Fitting a minibinder to an acidic surface on a DUF7344 protein

An acidic protein surface poses an awkward chemical problem. Its carboxylates are comfortable in water, so a binder that covers them must offer something in return while also fitting the nonpolar groups between them. The target here, a DUF7344 domain-containing protein from Halobacteria, presented such a mixture across helices and loops. Everything said here about binding comes from computed structures and outcomes, with nothing measured.

Target sequence: MPEFDREFHTDEWSQTIVDYLADADNGTASLDDLVEHIIEQETHAVAPDREAVSYEVVHVCLPTLAENGVVEFNELTETIEYRTPSAR

The starting binder, 77 residues long: PRRLEELIRRLRARPEPPSPQVERRIESFYRFQSFAAREIERMRREGAPREDIEYAADQVEFALDHFQGFLERLLAQ

Computed backbone of the complex, before any changes:
């Protein structure tokens, strides 16, 4: 039964996204960059496939971060910008 | 869901049809719904804690509300 945990990784992957953007040049990234980074950081015994990561990131993680004012997500260009109090 | 399908129908009925990018977003959302439904059913079948199933369902509901808002904004333009 140990494989029931973490069917949805929204909180974990949202934090990974924020950490990535905070270190990225100009605080920007593409959707593909974020998905690849999440996969590279994954330490679970059963790694999620890329399609599953992409769906949750696009439809849950990024919308949540955008509604909280943490990122700006352009859904049509699939470009993400970190929103900080000062544009550094 | 009746609301989502109505919004998509209204968008496609406009004199200027939705862009390919908008159509890709619609398809992506339906695929996400199918993926999420299968994962939630698997969680139930495998006896996942009820709290975890409810959390997953809440994320799907959030995603739906968000996507409908996106379509409503497109219709308002």
């Amino acid at each position: 039964m140990p494989e029931f945990d973490r069917e949805f990784h929204t909180d974990e992957w949202s934090q990974t996204i924020v950490d990535y953007l905070a270190d990225a040049d100009n605080g920007t990234a593409s959707l593909d960059d974020l998905v690849e980074h999440i996969i590279e950081q994954e330490t679970h015994a059963v790694a999620p496939d890329r399609e599953a990561v992409s769906y949750e990131v696009v439809h849950v993680c990024l919308p949540t971060l955008a509604e909280n004012g943490v990122v700006e997500f352009n859904e049509l260009t699939e470009t993400i910008e970190y929103r900080t109090p000062s544009a550094r | 869901p009746r609301r989502l399908e109505e919004l998509i129908r209204r968008l496609r009925a406009r004199p200027e049809p939705p862009s390919p990018q908008v159509e890709r977003r619609i398809e992506s959302f339906y695929r996400f719904q199918s993926f999420a439904a299968r994962e939630i059913e698997r969680m139930r079948r495998e006896g996942a804690p009820r709290e975890d199933i409810e959390y997953a369902a809440d994320q799907v509901e959030f995603a739906l509300d968000h996507f409908q808002g996106f379509l409503e904004r497109l219709l308002a333009q």

The binder faced the target with its second and third helices. A script chose the mutations, and each candidate was built on and compared with the incumbent, the best design up to that point.

The first candidate combined F32S and A56V. Binder F32 had rested against target Y55, H59 and V60, and binder A56 against target F8. The pair was predicted to destabilize the complex severely. No reliable binding arrangement emerged. Losing the ring or crowding F8 could each have been responsible.

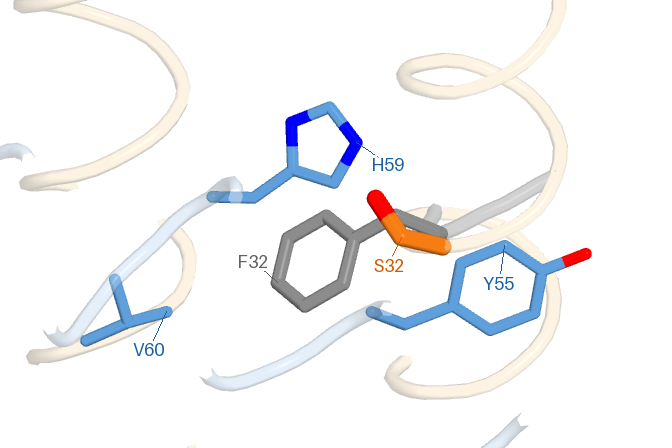
F32S laid onto the earlier pose near target Y55, H59 and V60, with the old side chain gray, the new one orange and target residues blue. Dashes in these pictures mark polar contacts in a single prediction; the text counts only contacts that most of the models share.

Next came S28D with F70H. Binder S28 had hydrogen-bonded to target H59, including through the backbone, while binder F70 lay against target E75 and L76. Modeling suggested a large loss of affinity. The binder could not be placed with confidence. Extra negative charge may have suited this acidic target poorly, though neither mutation was tested alone.

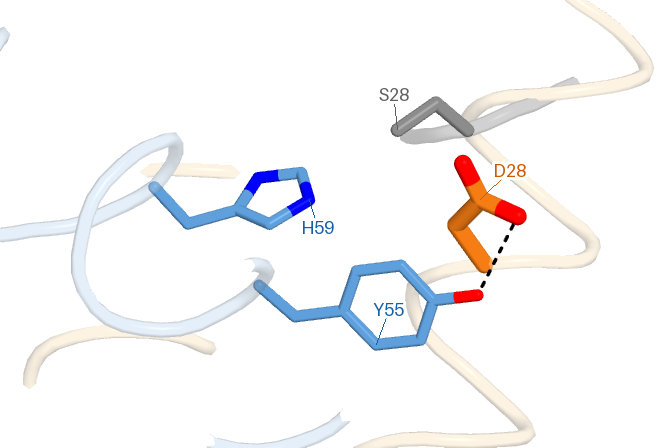
S28D beside target Y55 and H59.

R31G removed a binder arginine that leaned on target Y55. Predicted affinity improved, and the candidate became the incumbent. The glycine only grazed Y55, and since glycine also tends to weaken helices, the gain had no obvious structural explanation.

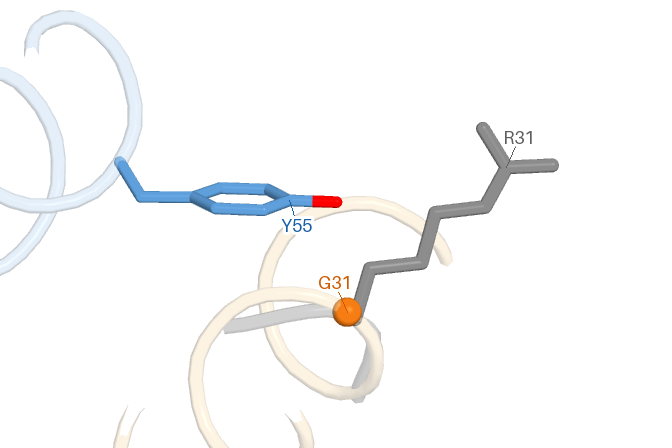
R31G beside target Y55.

A48N changed a binder loop residue that touched target F4. Computed binding was essentially preserved, and the incumbent stayed. The asparagine found no lasting partner, suggesting that this peripheral contact mattered little.

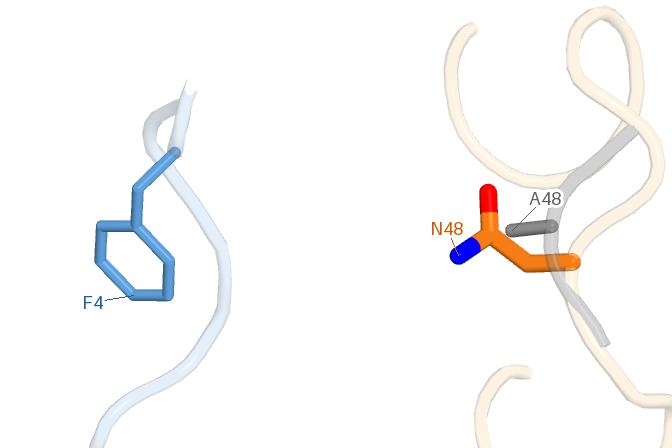
A48N near target F4.

F32L and F70L replaced the binder rings lying against target Y55, H59 and V60 and against target E75 and L76, respectively. Together they destabilized the modeled complex. L32 no longer reached V60, and L70 missed L76. Binder R25 gained a salt bridge to target E75, and hydrogen bonds were rearranged, including a loss at target E67. The leucines were probably too short to cover what the rings had.

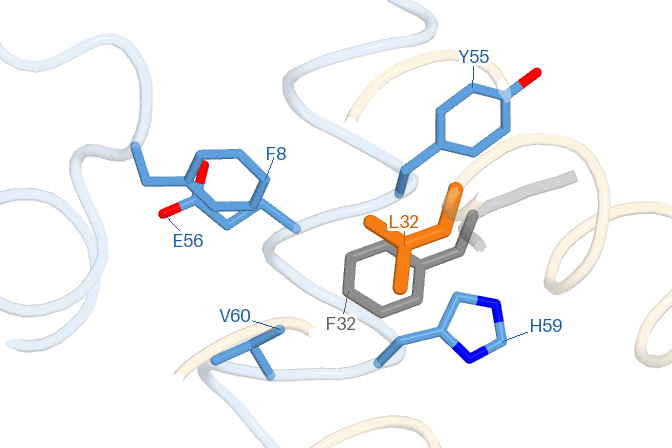
F32L among target F8, Y55, E56, H59 and V60.

Another candidate paired E39L with H66Y. Binder E39 had sat against the like-charged target E7, and binder H66 had touched target P63 and hydrogen-bonded to E67 and E75. In the models the binder gained affinity, and both mutations joined the incumbent. L39 nestled against target E7 and F8, while Y66 lay along P63 and E67 and kept the bond to E75. Relief of charge repulsion and a broader ring were both plausible causes, but their shares could not be separated.

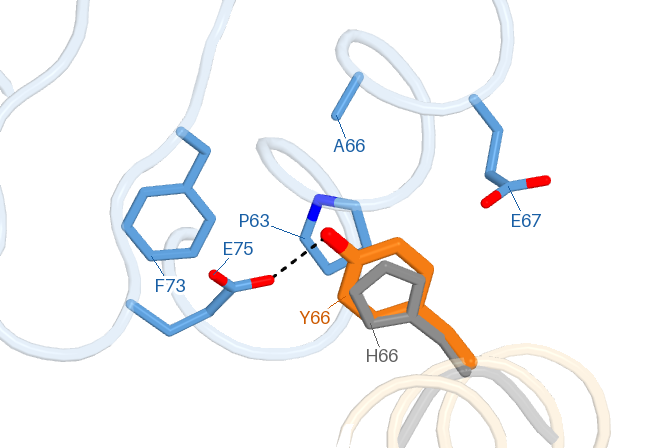
H66Y with target P63, E67 and E75.

F35L altered the binder ring that rested on target A52 and Y55. Predicted affinity held about level, so the incumbent remained. The leucine kept Y55 and traded A52 for target P2 and F4, which may have compensated.

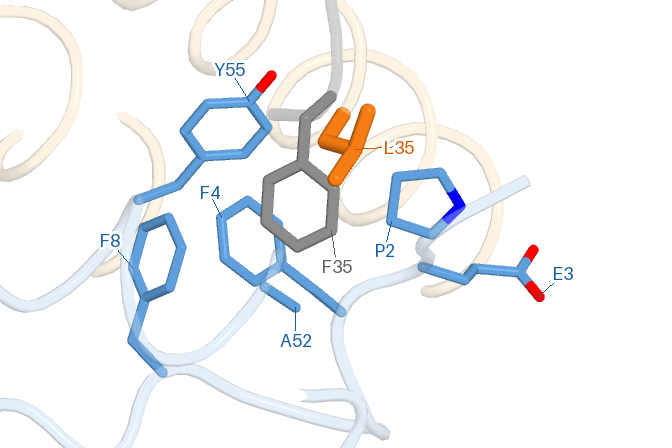
F35L near target P2, F4, A52 and Y55.

Y55K replaced the binder's own Y55, which hydrogen-bonded to target D11. Modeled binding was about as strong as before, and the mutation was not kept. Lysine formed a salt bridge with D11, apparently an even exchange for the neutral hydrogen bond.

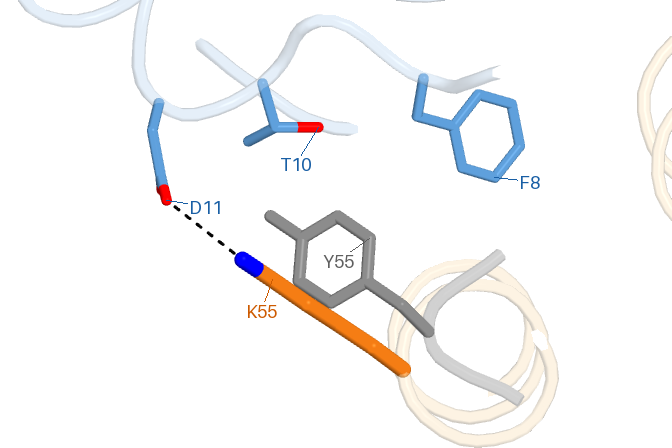
Binder Y55K beside target F8, T10 and D11.

A36P changed an alanine in the binder's second helix that just brushed target F8. The mutation was predicted to destabilize the complex greatly. Proline actually made fuller contact with F8, so the likelier problem was the backbone: proline lacks the amide hydrogen that a helix needs and tends to bend it.

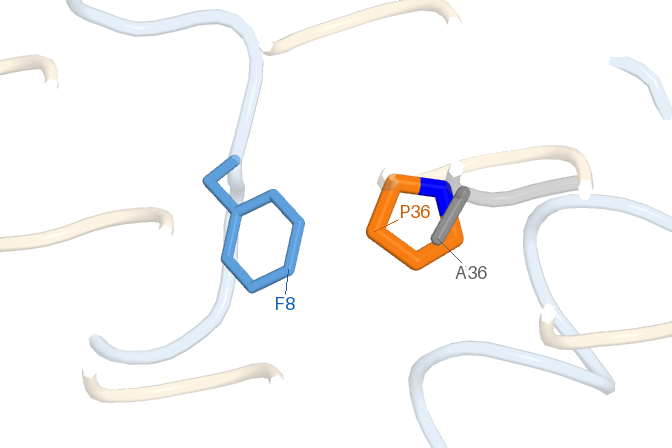
A36P beside target F8.

Y66F and F70L came together. Binder Y66 had touched target P63 and E67 and hydrogen-bonded to E75, while binder F70 covered target E75 and L76. Modeling pointed to lower affinity. F66 kept its neighbors but had no hydroxyl to offer E75, and L70 again fell short of L76. Either loss could have outweighed a new salt bridge from binder R42 to target E7.

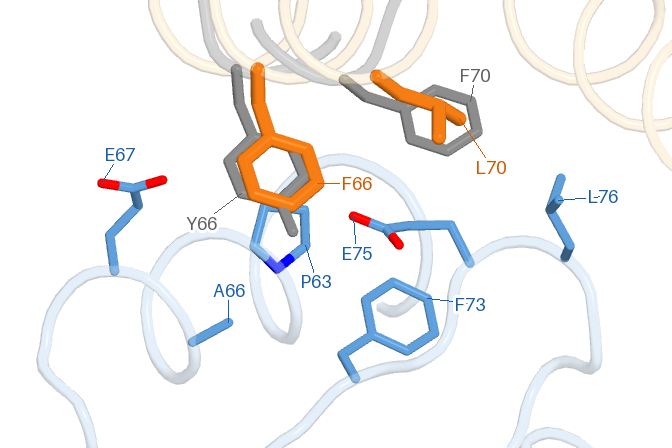
Y66F and F70L near target P63, E67, E75 and L76.

The next candidate carried F32I, L39W and R42L. Binder F32 had contacted target F8, Y55, H59 and V60, binder L39 had met target E7 and F8, and binder R42 had no steady partner. Predicted affinity fell sharply. The binder shifted, leaving I32 against target E56 and H59, W39 against R6, E7 and F8, and L42 unengaged. Binder F35 also came away from target A52 and Y55. A smaller side chain at 32 and a bulkier one at 39 may have upset the fit.

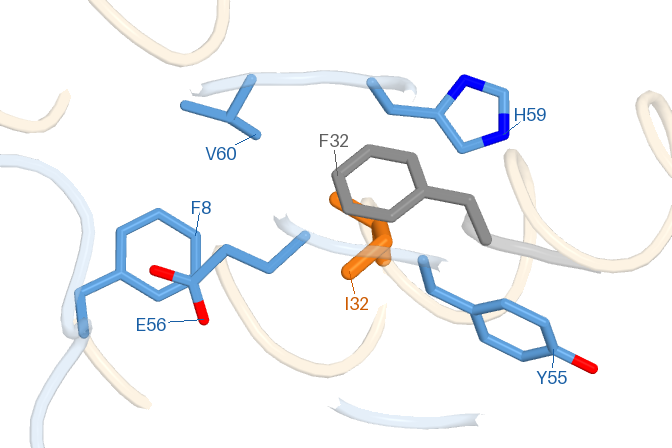
F32I among target F8, Y55, E56, H59 and V60.

G31R put arginine back where the binder's glycine lay at the very edge of target Y55. Computed binding weakened. The arginine regained its contact with Y55, so the contacts again failed to explain the result, although both directions of the swap favored glycine.

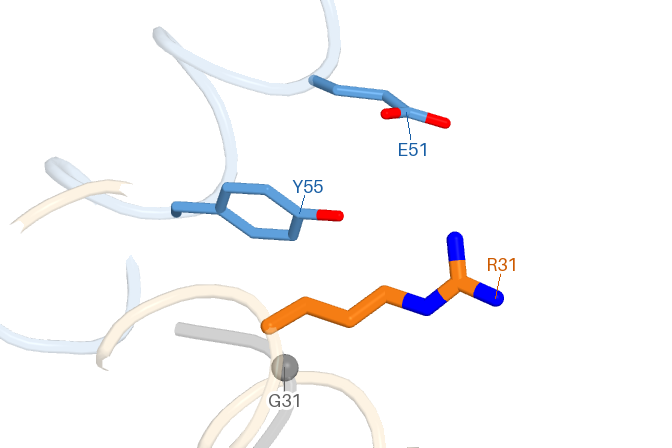
G31R near target E51 and Y55.

R42Y changed a binder arginine with no consistent target contact. The predicted stability of the complex was roughly unchanged, and the incumbent stood. Tyrosine reached target R6 while binder M43 lost touch with target E7, perhaps a neutral trade at the rim.

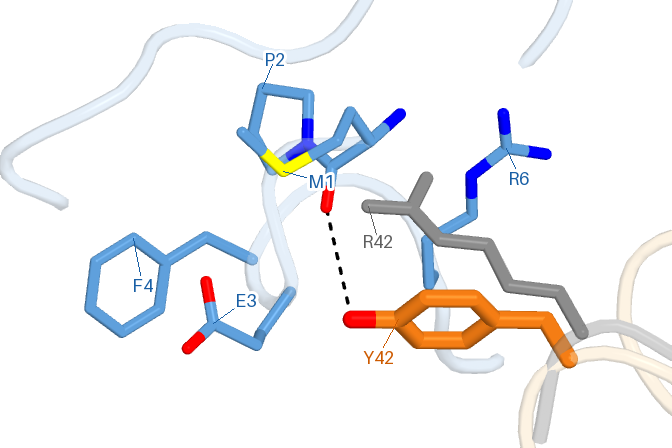
R42Y near target F4 and R6.

A63L, F70R and R73M all altered the binder's third helix. A63 had sat against target H59, F70 against target E75 and L76, and R73 had only skimmed E75. The models indicated a steep loss of affinity. They gave no dependable pose, so crowding at H59 and loss of the ring at 70 remained guesses.

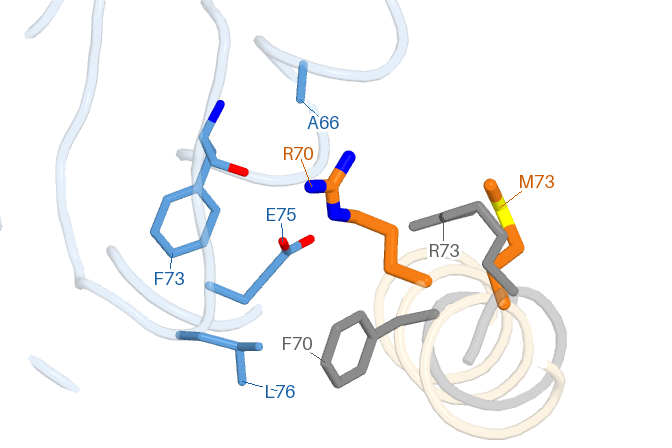
F70R and R73M laid onto the earlier pose near target E75 and L76.

E46Y replaced a binder glutamate that formed a salt bridge with target R6. Predicted affinity was more or less maintained, and the mutation was set aside. Tyrosine made only glancing contact with target M1, suggesting that the salt bridge had been dispensable.

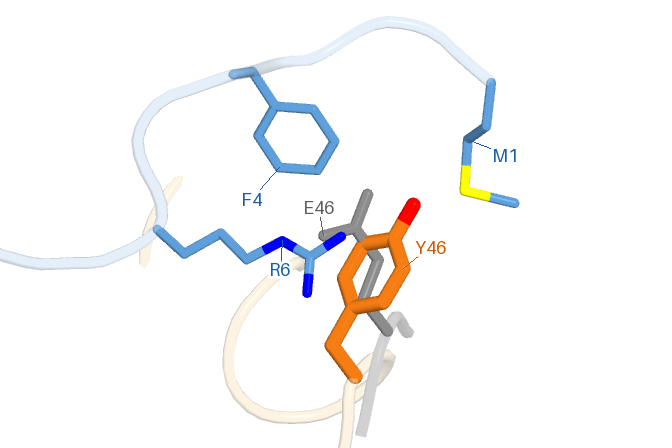
E46Y near target M1, F4 and R6.

F35S, V60D and F62K were applied together. Binder F35 had touched target A52 and Y55, binder V60 target F8, and binder F62 target P63, T64 and E67. Modeled binding became much weaker. The pose moved, S35 retained only Y55, and neither D60 nor K62 held a steady contact. Stripping away so much nonpolar surface was the likely cause, with no single mutation isolated.

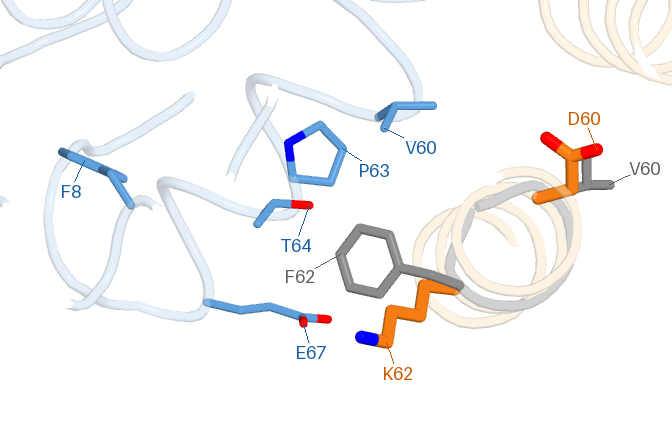
Binder F62K and V60D near target F8, V60, P63, T64 and E67.

S28F changed only the binder serine that hydrogen-bonded to target H59. It was predicted to destabilize the complex drastically. No trustworthy pose was found. A bulky ring with no hydrogen-bonding group may have been unable to satisfy this polar spot.

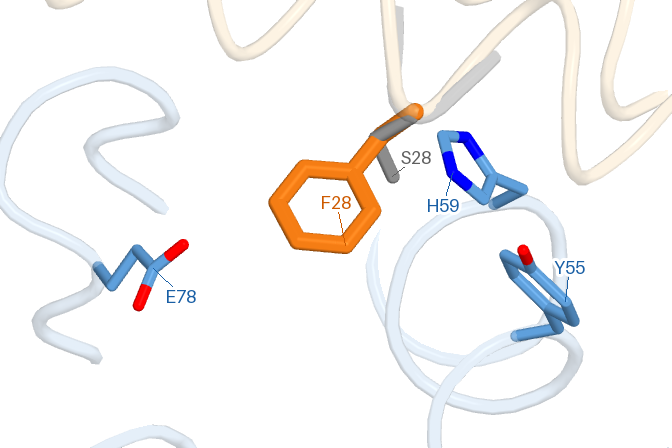
S28F laid onto the earlier pose near target Y55, H59 and E78.

S28H, F35Y and G69R formed another candidate. Binder S28 had bonded to target H59, binder F35 had rested on target A52 and Y55, and binder G69 had no regular partner. Modeling suggested a gain in affinity, and all three entered the incumbent. H28 hydrogen-bonded to target S54 and H59 and lay against Y55 and V58, so a ring could fit there, perhaps because this one was smaller and polar. Y35 kept the old contacts, added target F8 and hydrogen-bonded to E56. R69 formed a salt bridge with target E67. Each supplied a sensible polar partner, but none could be credited individually.

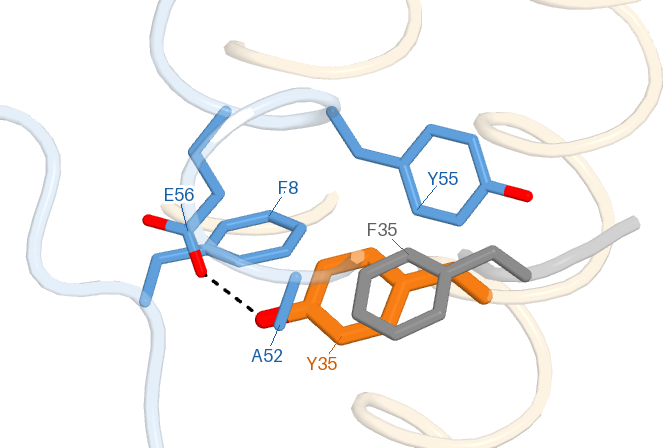
F35Y among target F8, A52, Y55 and E56.

F32L was then tried alone, replacing the binder ring that spanned target Y55, H59 and V60. Predicted affinity worsened, and the incumbent stayed. Leucine again missed V60, and binder Q59 lost contact with target T10. This supported the inference that the position needed phenylalanine's reach.

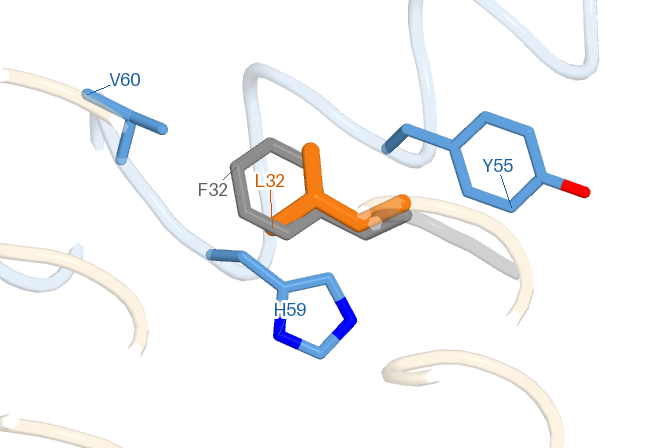
F32L beside target Y55, H59 and V60.

The best design overall carried S28H, R31G, F35Y, E39L, H66Y and G69R. Its predicted binding was far better than the starting binder's, and its interface was modeled with confidence.

Final sequence: PRRLEELIRRLRARPEPPSPQVERRIEHFYGFQSYAARLIERMRREGAPREDIEYAADQVEFALDYFQRFLERLLAQ

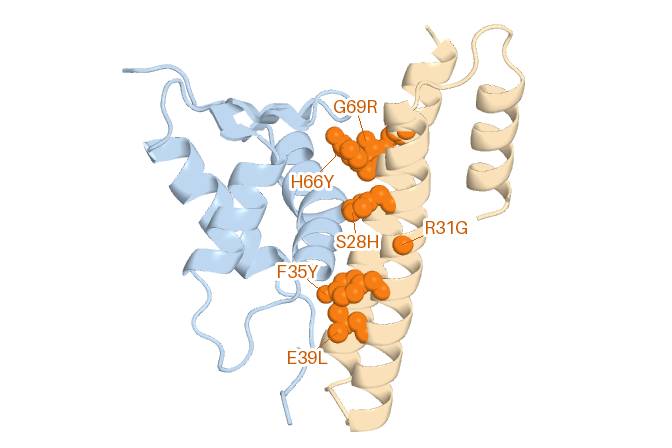
The final complex, with the target pale blue, the binder pale orange and side chains that differ from the start as orange spheres.

Overall, the predictions favored a nonpolar core bordered by partners for the target's polar groups. The clearest requirement was binder F32, spanning target Y55, H59 and V60. Binder A36, L39, A56 and V60 gathered around target F8, binder F62 covered target P63 and T64, and binder F70 reached target L76. Every candidate that replaced F62 or F70 fared worse, though always with other mutations present.

Around that core, the models favored serine or histidine at binder 28 to bond with target H59, tyrosines at 35 and 66 for target E56 and E75, and arginine at 69 for target E67. The tyrosines, histidine and arginine earned their places only in combinations. Glycine beat arginine at binder 31 for reasons that stayed unclear, while binder 42, 46, 48 and 55 tolerated the substitutions tried.

The predictions argued against shrinking F32, placing phenylalanine at 28 and putting proline in the helix at 36. More tentatively, they disfavored acidic side chains at binder 28, 39 and 60, and trading the interface's nonpolar residues for small or charged ones.